# Reshaping a minibinder against an Actinoplanes anti-sigma factor antagonist

The target is an anti-sigma factor antagonist from Actinoplanes, or possibly one domain of it.

Target sequence: MRIDTHLVNDGVIRLAVSGELDLGTADLLTDAVGEVLTTARPAEVIIDLAGLSLCDSTGVDALLRARADAAAQAVQLTVINPRGIVRRVLDLTGTLDRLTGVPALL

Starting minibinder: SKEERKEKEKEVKEKLSLTFKIIQTYFEAYEENKKKGSKEYKELVKKLLKLLKRDIKNNKKLIKKYKDFGFDIEEIKKAIKKYEKVLKKN

Computed backbone of the complex, before any changes:
């Protein structure tokens, strides 16, 4: 699994995640989010899943944990671009709407 | 304590149940896409089954102690055998 960090603008950081998010890679995600939270202190973190091909139950937990870690520091964390089977897994686990976090009703 | 053990049992049941639902989703995707992309889904299902079997083994003492928990686990074990049989045939 690979994580690329992009500064979108002042206060917004995007983490582009590619490969597989599972037991072997979950800590890589939560550690990357923790580093961004402590070093950049953004208002918002975006986790971009466009390149993610697999997400298991450990991967779902890692995304939820990353969101909770950000929320503890008053940072909004949202997930974007879940595709195909990964999107279906997030929907099945009841986490898709919570993780994509932006009310469609804006 | 008994309360710690109950909480651990609940966590194990929820994790196994969730993991099993995810594997079912990947297996259905494999079945739906046998022509297109099926090799990728087959390998993902195999990987997830290996992880699920490891989790069952790691929690064997806890699972065996609680009979109601065992009912759920036997259904999961039966499905694993079914999925492995189908994956073997291609």
């Amino acid at each position: 699994m690979r994580i690329d960090t992009h500064l979108v603008n002042d206060g917004v950081i995007r983490l582009a995640v590619s490969g597989e998010l599972d037991l072997g890679t979950a800590d890589l995600l939560t550690d990357a989010v923790g580093e961004v939270l402590t070093t950049a202190r953004p208002a918002e973190v975006i986790i971009d899943l466009a390149g993610l091909s697999l997400c298991d139950s450990t991967g779902v937990d890692a995304l939820l944990r990353a969101r909770a870690d950000a929320a503890a520091q008053a940072v909004q964390l949202t997930v974007i671009n879940p595709r195909g089977i990964v999107r279906r897994v997030l929907d099945l686990t009841g986490t898709l709407d919570r993780l994509t976090g932006v009310p469609a009703l804006l | 304590s008994k309360e710690e053990r109950k909480e651990k049992e609940k966590e194990v049941k929820e994790k196994l149940s969730l993991t099993f639902k995810i594997i079912q989703t990947y297996f259905e995707a494999y079945e739906e896409n046998k022509k297109k992309g099926s090799k990728e889904y087959k390998e993902l299902v195999k990987k997830l089954l290996k992880l699920l079997k490891r989790d069952i083994k790691n929690n064997k003492k806890l699972i065996k102690k609680y009979k109601d928990f065992g009912f759920d686990i036997e259904e999961i074990k039966k499905a694993i055998k079914k999925y492995e049989k189908v994956l073997k045939k291609n």

Every structure and binding outcome here is a computer prediction, with nothing measured in the lab.

## Where binder helices 1 and 2 meet the target

The starting design is the first template, and all replacements are in the binder. We begin with E28Q/L44V/L51K. E28 forms a salt bridge with target R88, L44 rests on target L54, and L51 grazes target L23 and D56. This variant is predicted to bind the target much worse. It has no reliable bound structure, so explanations are tentative, but glutamine gives up the charge pairing and valine has less reach than leucine.

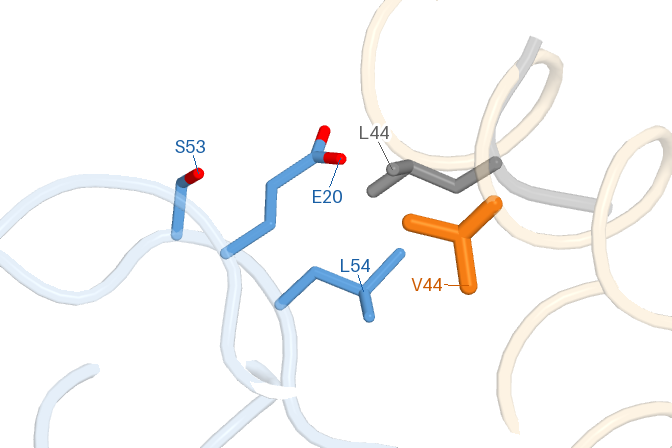
L44V near target E20, S53 and L54, with the variant overlaid on the template's pose, the old side chain gray, the new one orange and the target's residues blue. Each close-up shows one of several predicted models, with close polar atoms joined by dashes; some don't hold up in repeat predictions, and the text doesn't count them.

In L18Y/I22V/E32D/Y41W, the original L18 lies against target S57 and T93, and I22 against target D56, S57, V89 and T93. E32 pairs with target R88, and Y41 covers target I85. Were the binder to take on this set, the predicted result would be a large loss of binding. No clear pose emerges, perhaps because the larger rings crowd the interface.

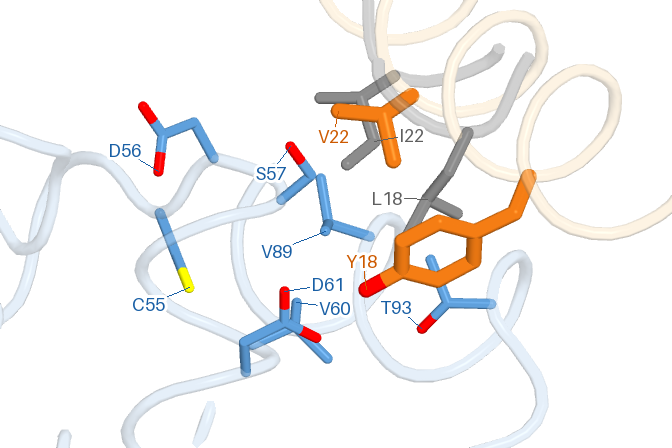
I22V and L18Y among target D56, S57, V60, V89 and T93.

Next is S17D/Y41G/D68K/I76T. Of these positions, only Y41 has a steady target contact, with I85. Owing to these replacements, the modelled complex weakens sharply, and its arrangement becomes uncertain. Glycine removes the ring and is poor at sustaining a helix, so the fold may suffer along with the contact.

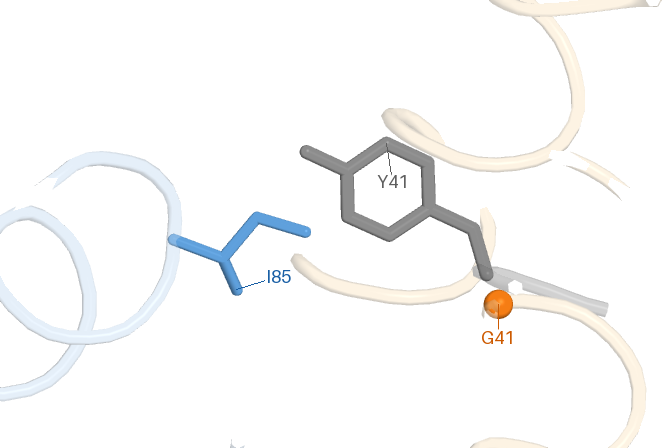
Y41G beside target I85.

## Along the target's stretch from L54 to S57

Y26T/E32D/K47N involves Y26, which nestles against target L54, I85 and V89 and hydrogen bonds to the backbone of target C55. E32 pairs with target R88, and K47 with target E20 and D22. Under these replacements, the interface is expected to become far weaker. The binder finds no settled position, plausibly because threonine cannot fill the ring's space and asparagine has no charge to offer the acids.

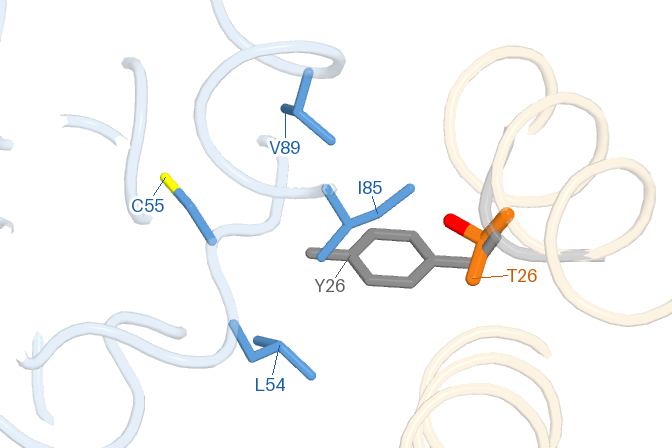
Y26T overlaid on the template's pose, with target L54, C55, I85 and V89.

L18P/E32I/Y41F/L48F changes the binder's contacts with target S57 and T93 (L18), R88 (E32), I85 (Y41) and D56 (L48). The variant binds much worse in the prediction and lacks a dependable pose. Proline within helix 1 is a natural suspect, since it interrupts backbone hydrogen bonding.

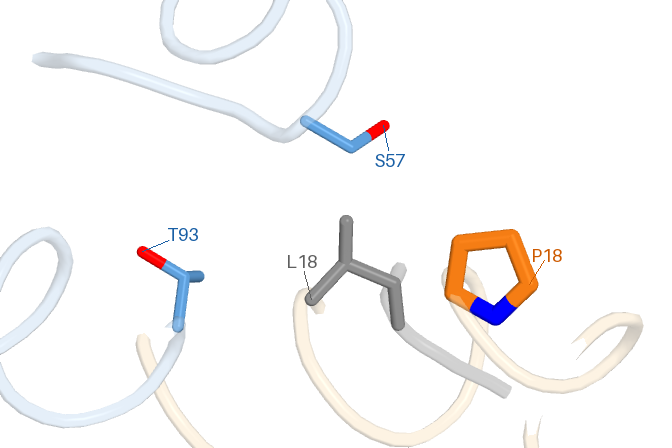
L18P overlaid on the template's pose, near target S57 and T93.

L18F/Y26I/L48I/L51M alters L18 beside target S57 and T93, Y26 beside target C55, and L48 and L51 near target D56. With this set, the computed result would be a steep loss of binding. The placement is unresolved. All the new side chains are hydrophobic, which suggests that greasiness cannot stand in for shape or for Y26's hydrogen bond.

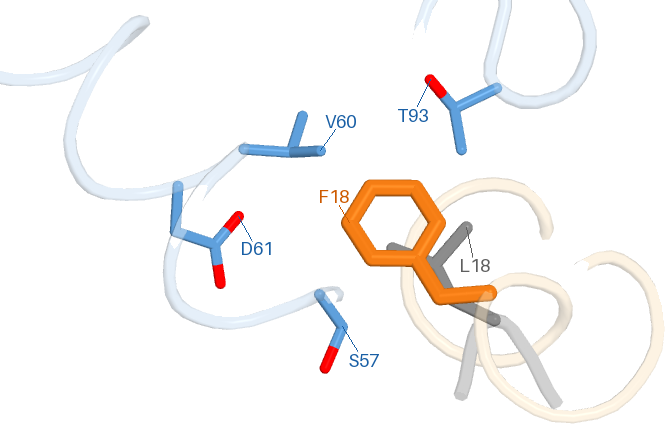
L18F with target S57, V60, D61 and T93.

I22V/E28A/S38G trims I22, which spans target D56, S57, V89 and T93, and E28, a partner of target R88. S38 sits in a binder loop with no lasting target contact. Owing to these replacements, the predicted complex weakens, though less drastically than with the earlier variants. The pose is again doubtful. Alanine cannot form the salt bridge, but its share of the loss is unknown.

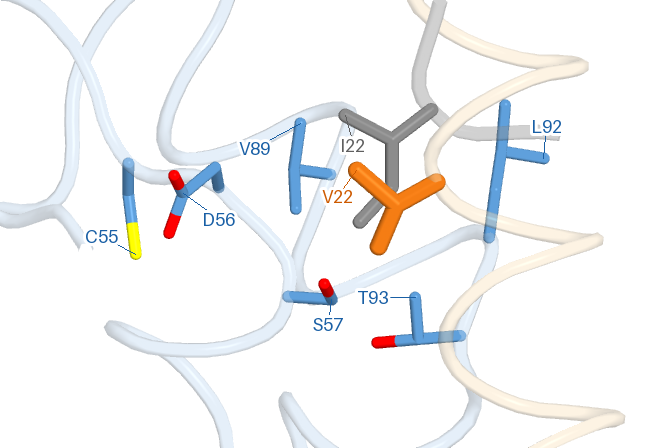
I22V near target D56, S57, V89 and T93.

In T19E/K21D/E32R/L48I, T19 originally hydrogen bonds to target S57, K21 leans on target L92, E32 pairs with target R88, and L48 meets target D56. Under this set, the modelled interface becomes much weaker, with no trustworthy geometry. Repulsion could contribute, since R32 would face target R88 and E19 would lie near target D56.

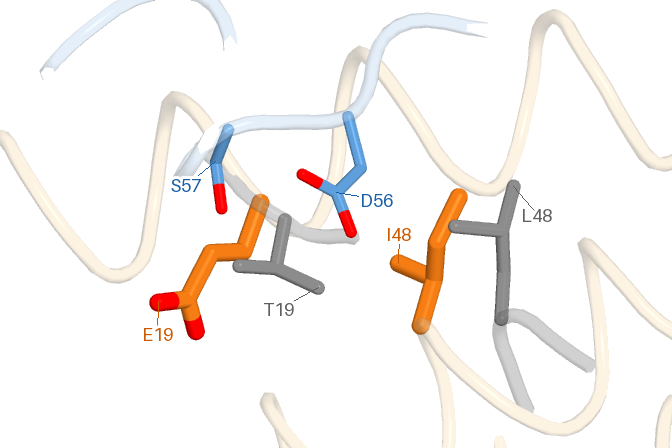
L48I and T19E beside target D56 and S57.

## The target face bearing I85, V89 and L92

Y26H/E28D/R54K replaces the ring beside target L54, C55, I85 and V89, an acid paired with target R88, and an arginine that brushes target L23. This variant is predicted to bind far worse and does not dock convincingly. The replacements look conservative, but histidine is smaller and more polar than tyrosine, and aspartate may fall short of target R88.

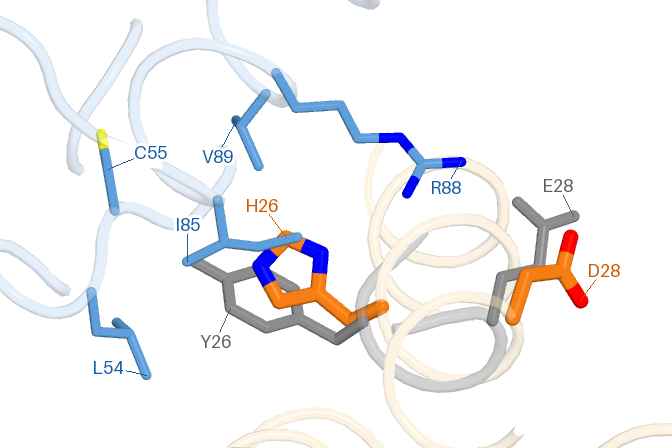
Y26H and E28D overlaid on the template's pose, with target L54, C55, I85, R88 and V89.

I22V/T25D/Y26K/L44V covers I22 and Y26, both against target V89, along with T25 on target R88 and L44 on target L54. Were the binder to adopt it, we would expect a major loss of binding. No firm pose results. Charges at 25 and 26 probably sit poorly against this largely hydrophobic surface.

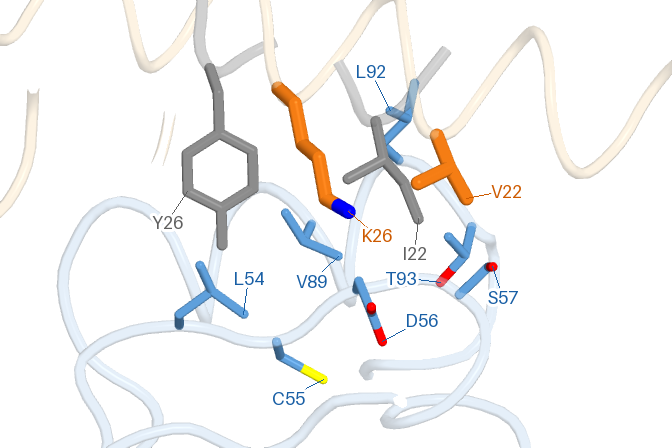
Y26K and I22V overlaid on the template's pose, with target L54, C55, D56, S57 and V89.

K21R/I22M/K47E/L51Q changes K21 on target L92, I22 between target S57 and V89, K47 at target E20 and D22, and L51 at the fringe of target D56. Owing to these replacements, the computed complex weakens greatly and loses its defined arrangement. One likely factor is that E47 presents an acid to the target's acids.

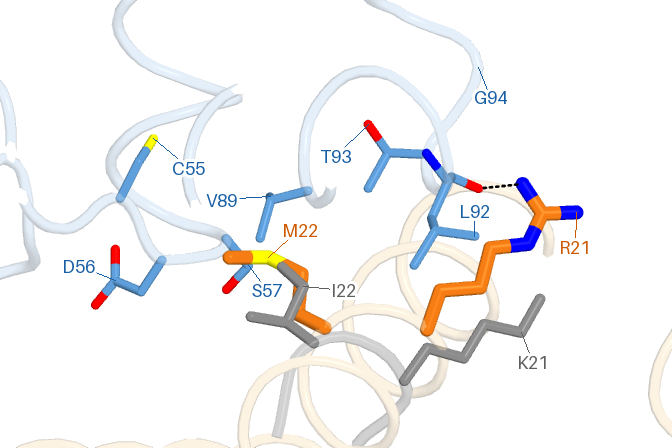
I22M and K21R near target D56, S57, V89, L92 and T93.

K21L/Y26F/E32L removes polar groups from the residues that meet target L92, C55 and R88, respectively. Under it, the predicted interface becomes far weaker, and the binder's position is unclear. Phenylalanine keeps the ring but lacks the hydroxyl, which hints that the bond to target C55 matters, although a salt bridge is removed too.

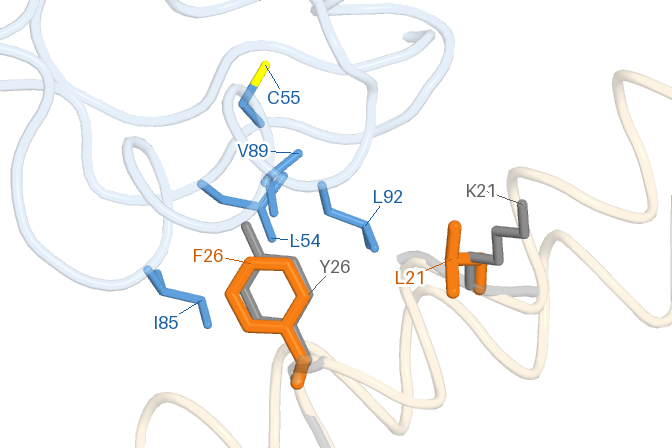
Y26F and K21L overlaid on the template's pose, with target L54, C55, I85, V89 and L92.

L18S/K21F/Y26L reworks helix 1 where it meets target S57 and T93 (L18), L92 (K21), and L54, C55, I85 and V89 (Y26). The variant is expected to bind much worse, with no credible pose. Serine offers little packing surface, and leucine, like the other substitutes at 26, probably cannot match tyrosine's combined bulk and hydrogen bonding.

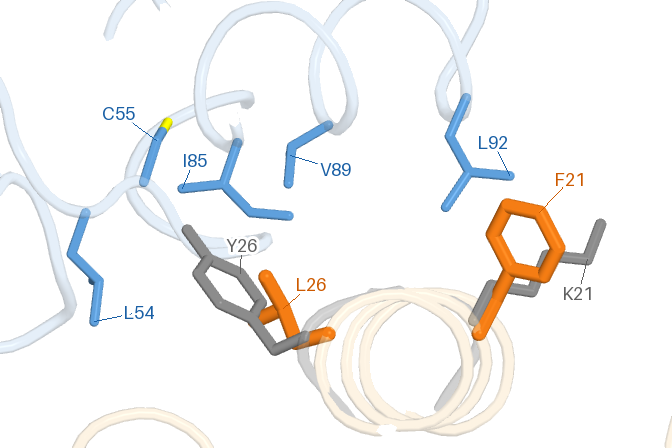
Y26L and K21F overlaid on the template's pose, with target L54, C55, I85, V89 and L92.

## Around target R88, I85 and L54

In K21L/E28D/Y41L/R54M, the old residues lie on target L92, pair with target R88, cover target I85 and skim target L23, in that order. Taking on this set would bring a large predicted loss of binding. Without a dependable structure, the contacts cannot show which replacement is responsible.

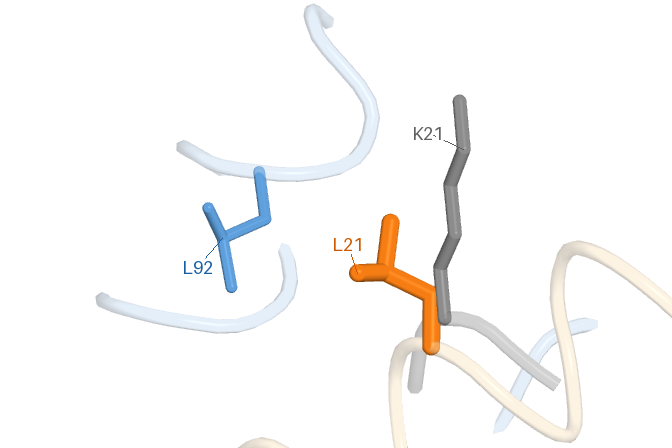
K21L beside target L92.

I22N/E28N/Y41W replaces I22 against target D56, S57, V89 and T93, E28 at target R88, and Y41 on target I85. Owing to these replacements, the modelled complex weakens severely and has no well-defined pose. Asparagine may be too polar for the packed site at 22, and it cannot supply a charge at 28.

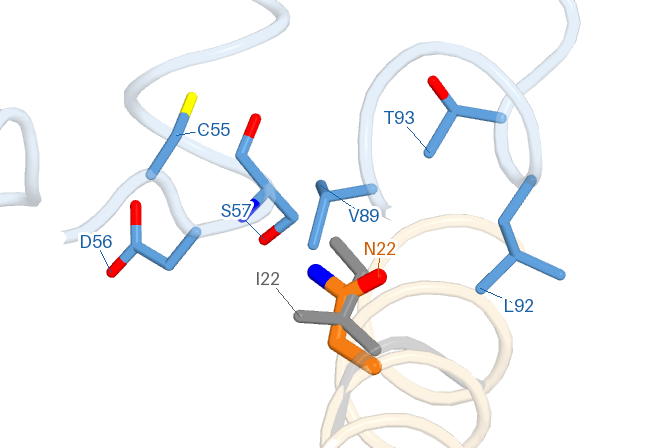
I22N overlaid on the template's pose, among target D56, S57, V89 and T93.

I22V/T25I/L51V/N58R changes I22 at that same site and T25, which rests on target R88. L51 only grazes target L23 and D56, and N58 has no steady contact. Under this set, the interface is predicted to become much stronger, and the variant becomes the template.

I25 lies across target R88, V89 and L92, while V22 keeps target D56 and S57 but releases V89 and T93. Neither V51 nor R58 holds a steady contact. Elsewhere, L18 gains target V60, L44 gains target D56, and K47 loses its bridge to target D22. Swapping threonine's hydroxyl for hydrocarbon plausibly suits the nonpolar V89 and L92, though no variant isolates T25I. I22V also appears in variants that fare worse, so it seems tolerated here without being sufficient for a gain.

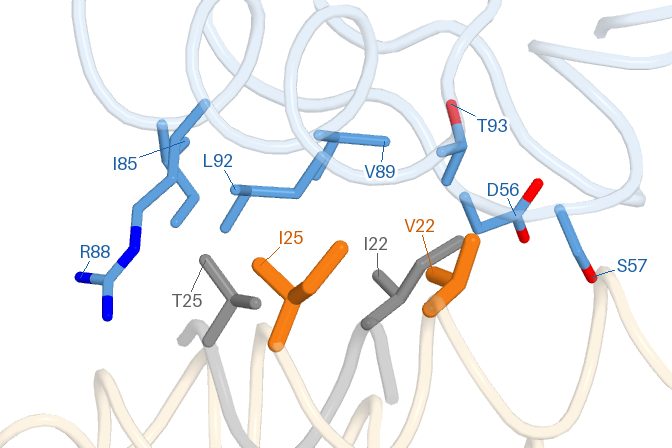
I22V and T25I with target D56, S57, R88, V89, L92 and T93.

On the new template comes K15R/E28R/A29G/Y41R. K15 has no steady contact, E28 pairs with target R88, A29 lightly touches target I85 and R88, and Y41 covers target I85. This variant is predicted to bind the target worse, so the template stays.

None of the new residues engages the target steadily, and the binder shifts. K21 leaves target L92, and L44 leaves target L54 and D56. New contacts from T19 to target S57, V51 to target D56 and R54 to target D22 apparently do not compensate. Turning an acid beside target R88 into another arginine is a plausible cause.

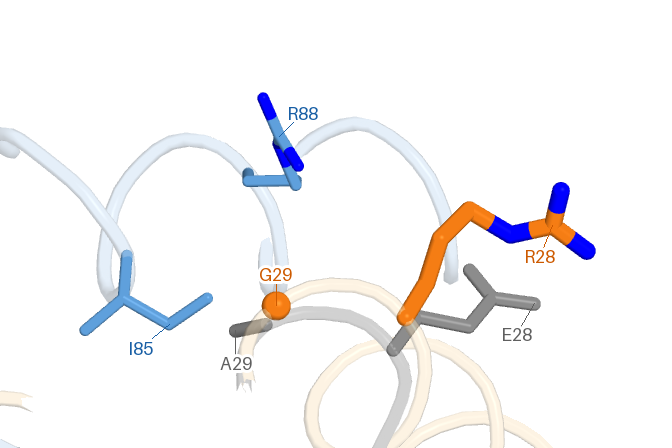
E28R and A29G near target I85 and R88.

In E14D/L48Y/N59L, the original L48 rests on target D56, while E14 and N59 have no lasting target contacts. Were the template to take on this set, the predicted result would be an improvement in binding, so it is carried forward.

Y48 settles against target L54 and I85, as Y41 gives up target I85 and L44 gives up target L54 and D56. V51 now meets target L54 and D56, and T19 lies against target S57. The ring may cover this hydrophobic patch better than the residues it relieves. Still, D14 and L59, which make no steady contacts, could help indirectly, and L48F appears earlier in a much weaker variant with other replacements.

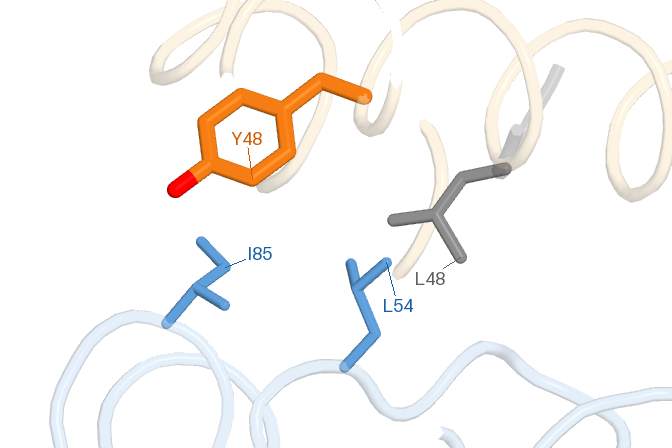
L48Y with target L54 and I85, with the old binder overlaid on the new pose.

## What this target wants from a binder

The best design combines I22V/T25I/L51V/N58R with E14D/L48Y/N59L. It is predicted to bind far better than the start, and its interface is modelled with confidence.

Final sequence: SKEERKEKEKEVKDKLSLTFKVIQIYFEAYEENKKKGSKEYKELVKKYLKVLKRDIKRLKKLIKKYKDFGFDIEEIKKAIKKYEKVLKKN

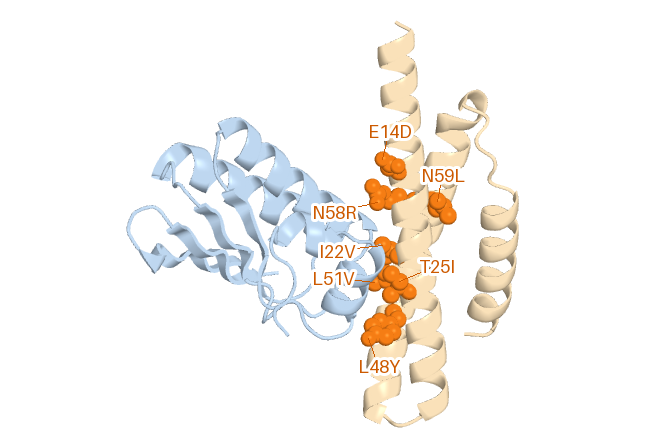
The whole final complex, with the target pale blue, the binder pale orange and the side chains that differ from the start as orange spheres.

The predictions favor a hydrophobic center on binder helix 1. L18 meets target V60 and T93, the compact V22 fits against target D56 and S57, and I25 covers target R88, V89 and L92, with K21's long chain alongside on target L92 and T93. Tyrosine suits position 26, where it packs against target L54, I85 and V89 and hydrogen bonds to the backbone of target C55. From helix 2, Y48 adds a ring over target L54 and I85, flanked by the small, nonpolar V51.

Around this center, they favor complementary charges: glutamates at 28 and 32 for target R88, K47 for target E20, R54 for target D22, and R58 for target D61. R58 shows that contact only in the final design, where it and binder D55 also hydrogen bond to target S57, although D55 sits near the like charge of target D56.

The predictions argue against replacing Y26, reversing the charges at 28, 32 or 47, putting polar side chains at 22 or an acid at 25, and introducing proline or glycine into the contact helices. Since every variant carries several replacements, these preferences are inferences from combinations, and none is established for a single position alone.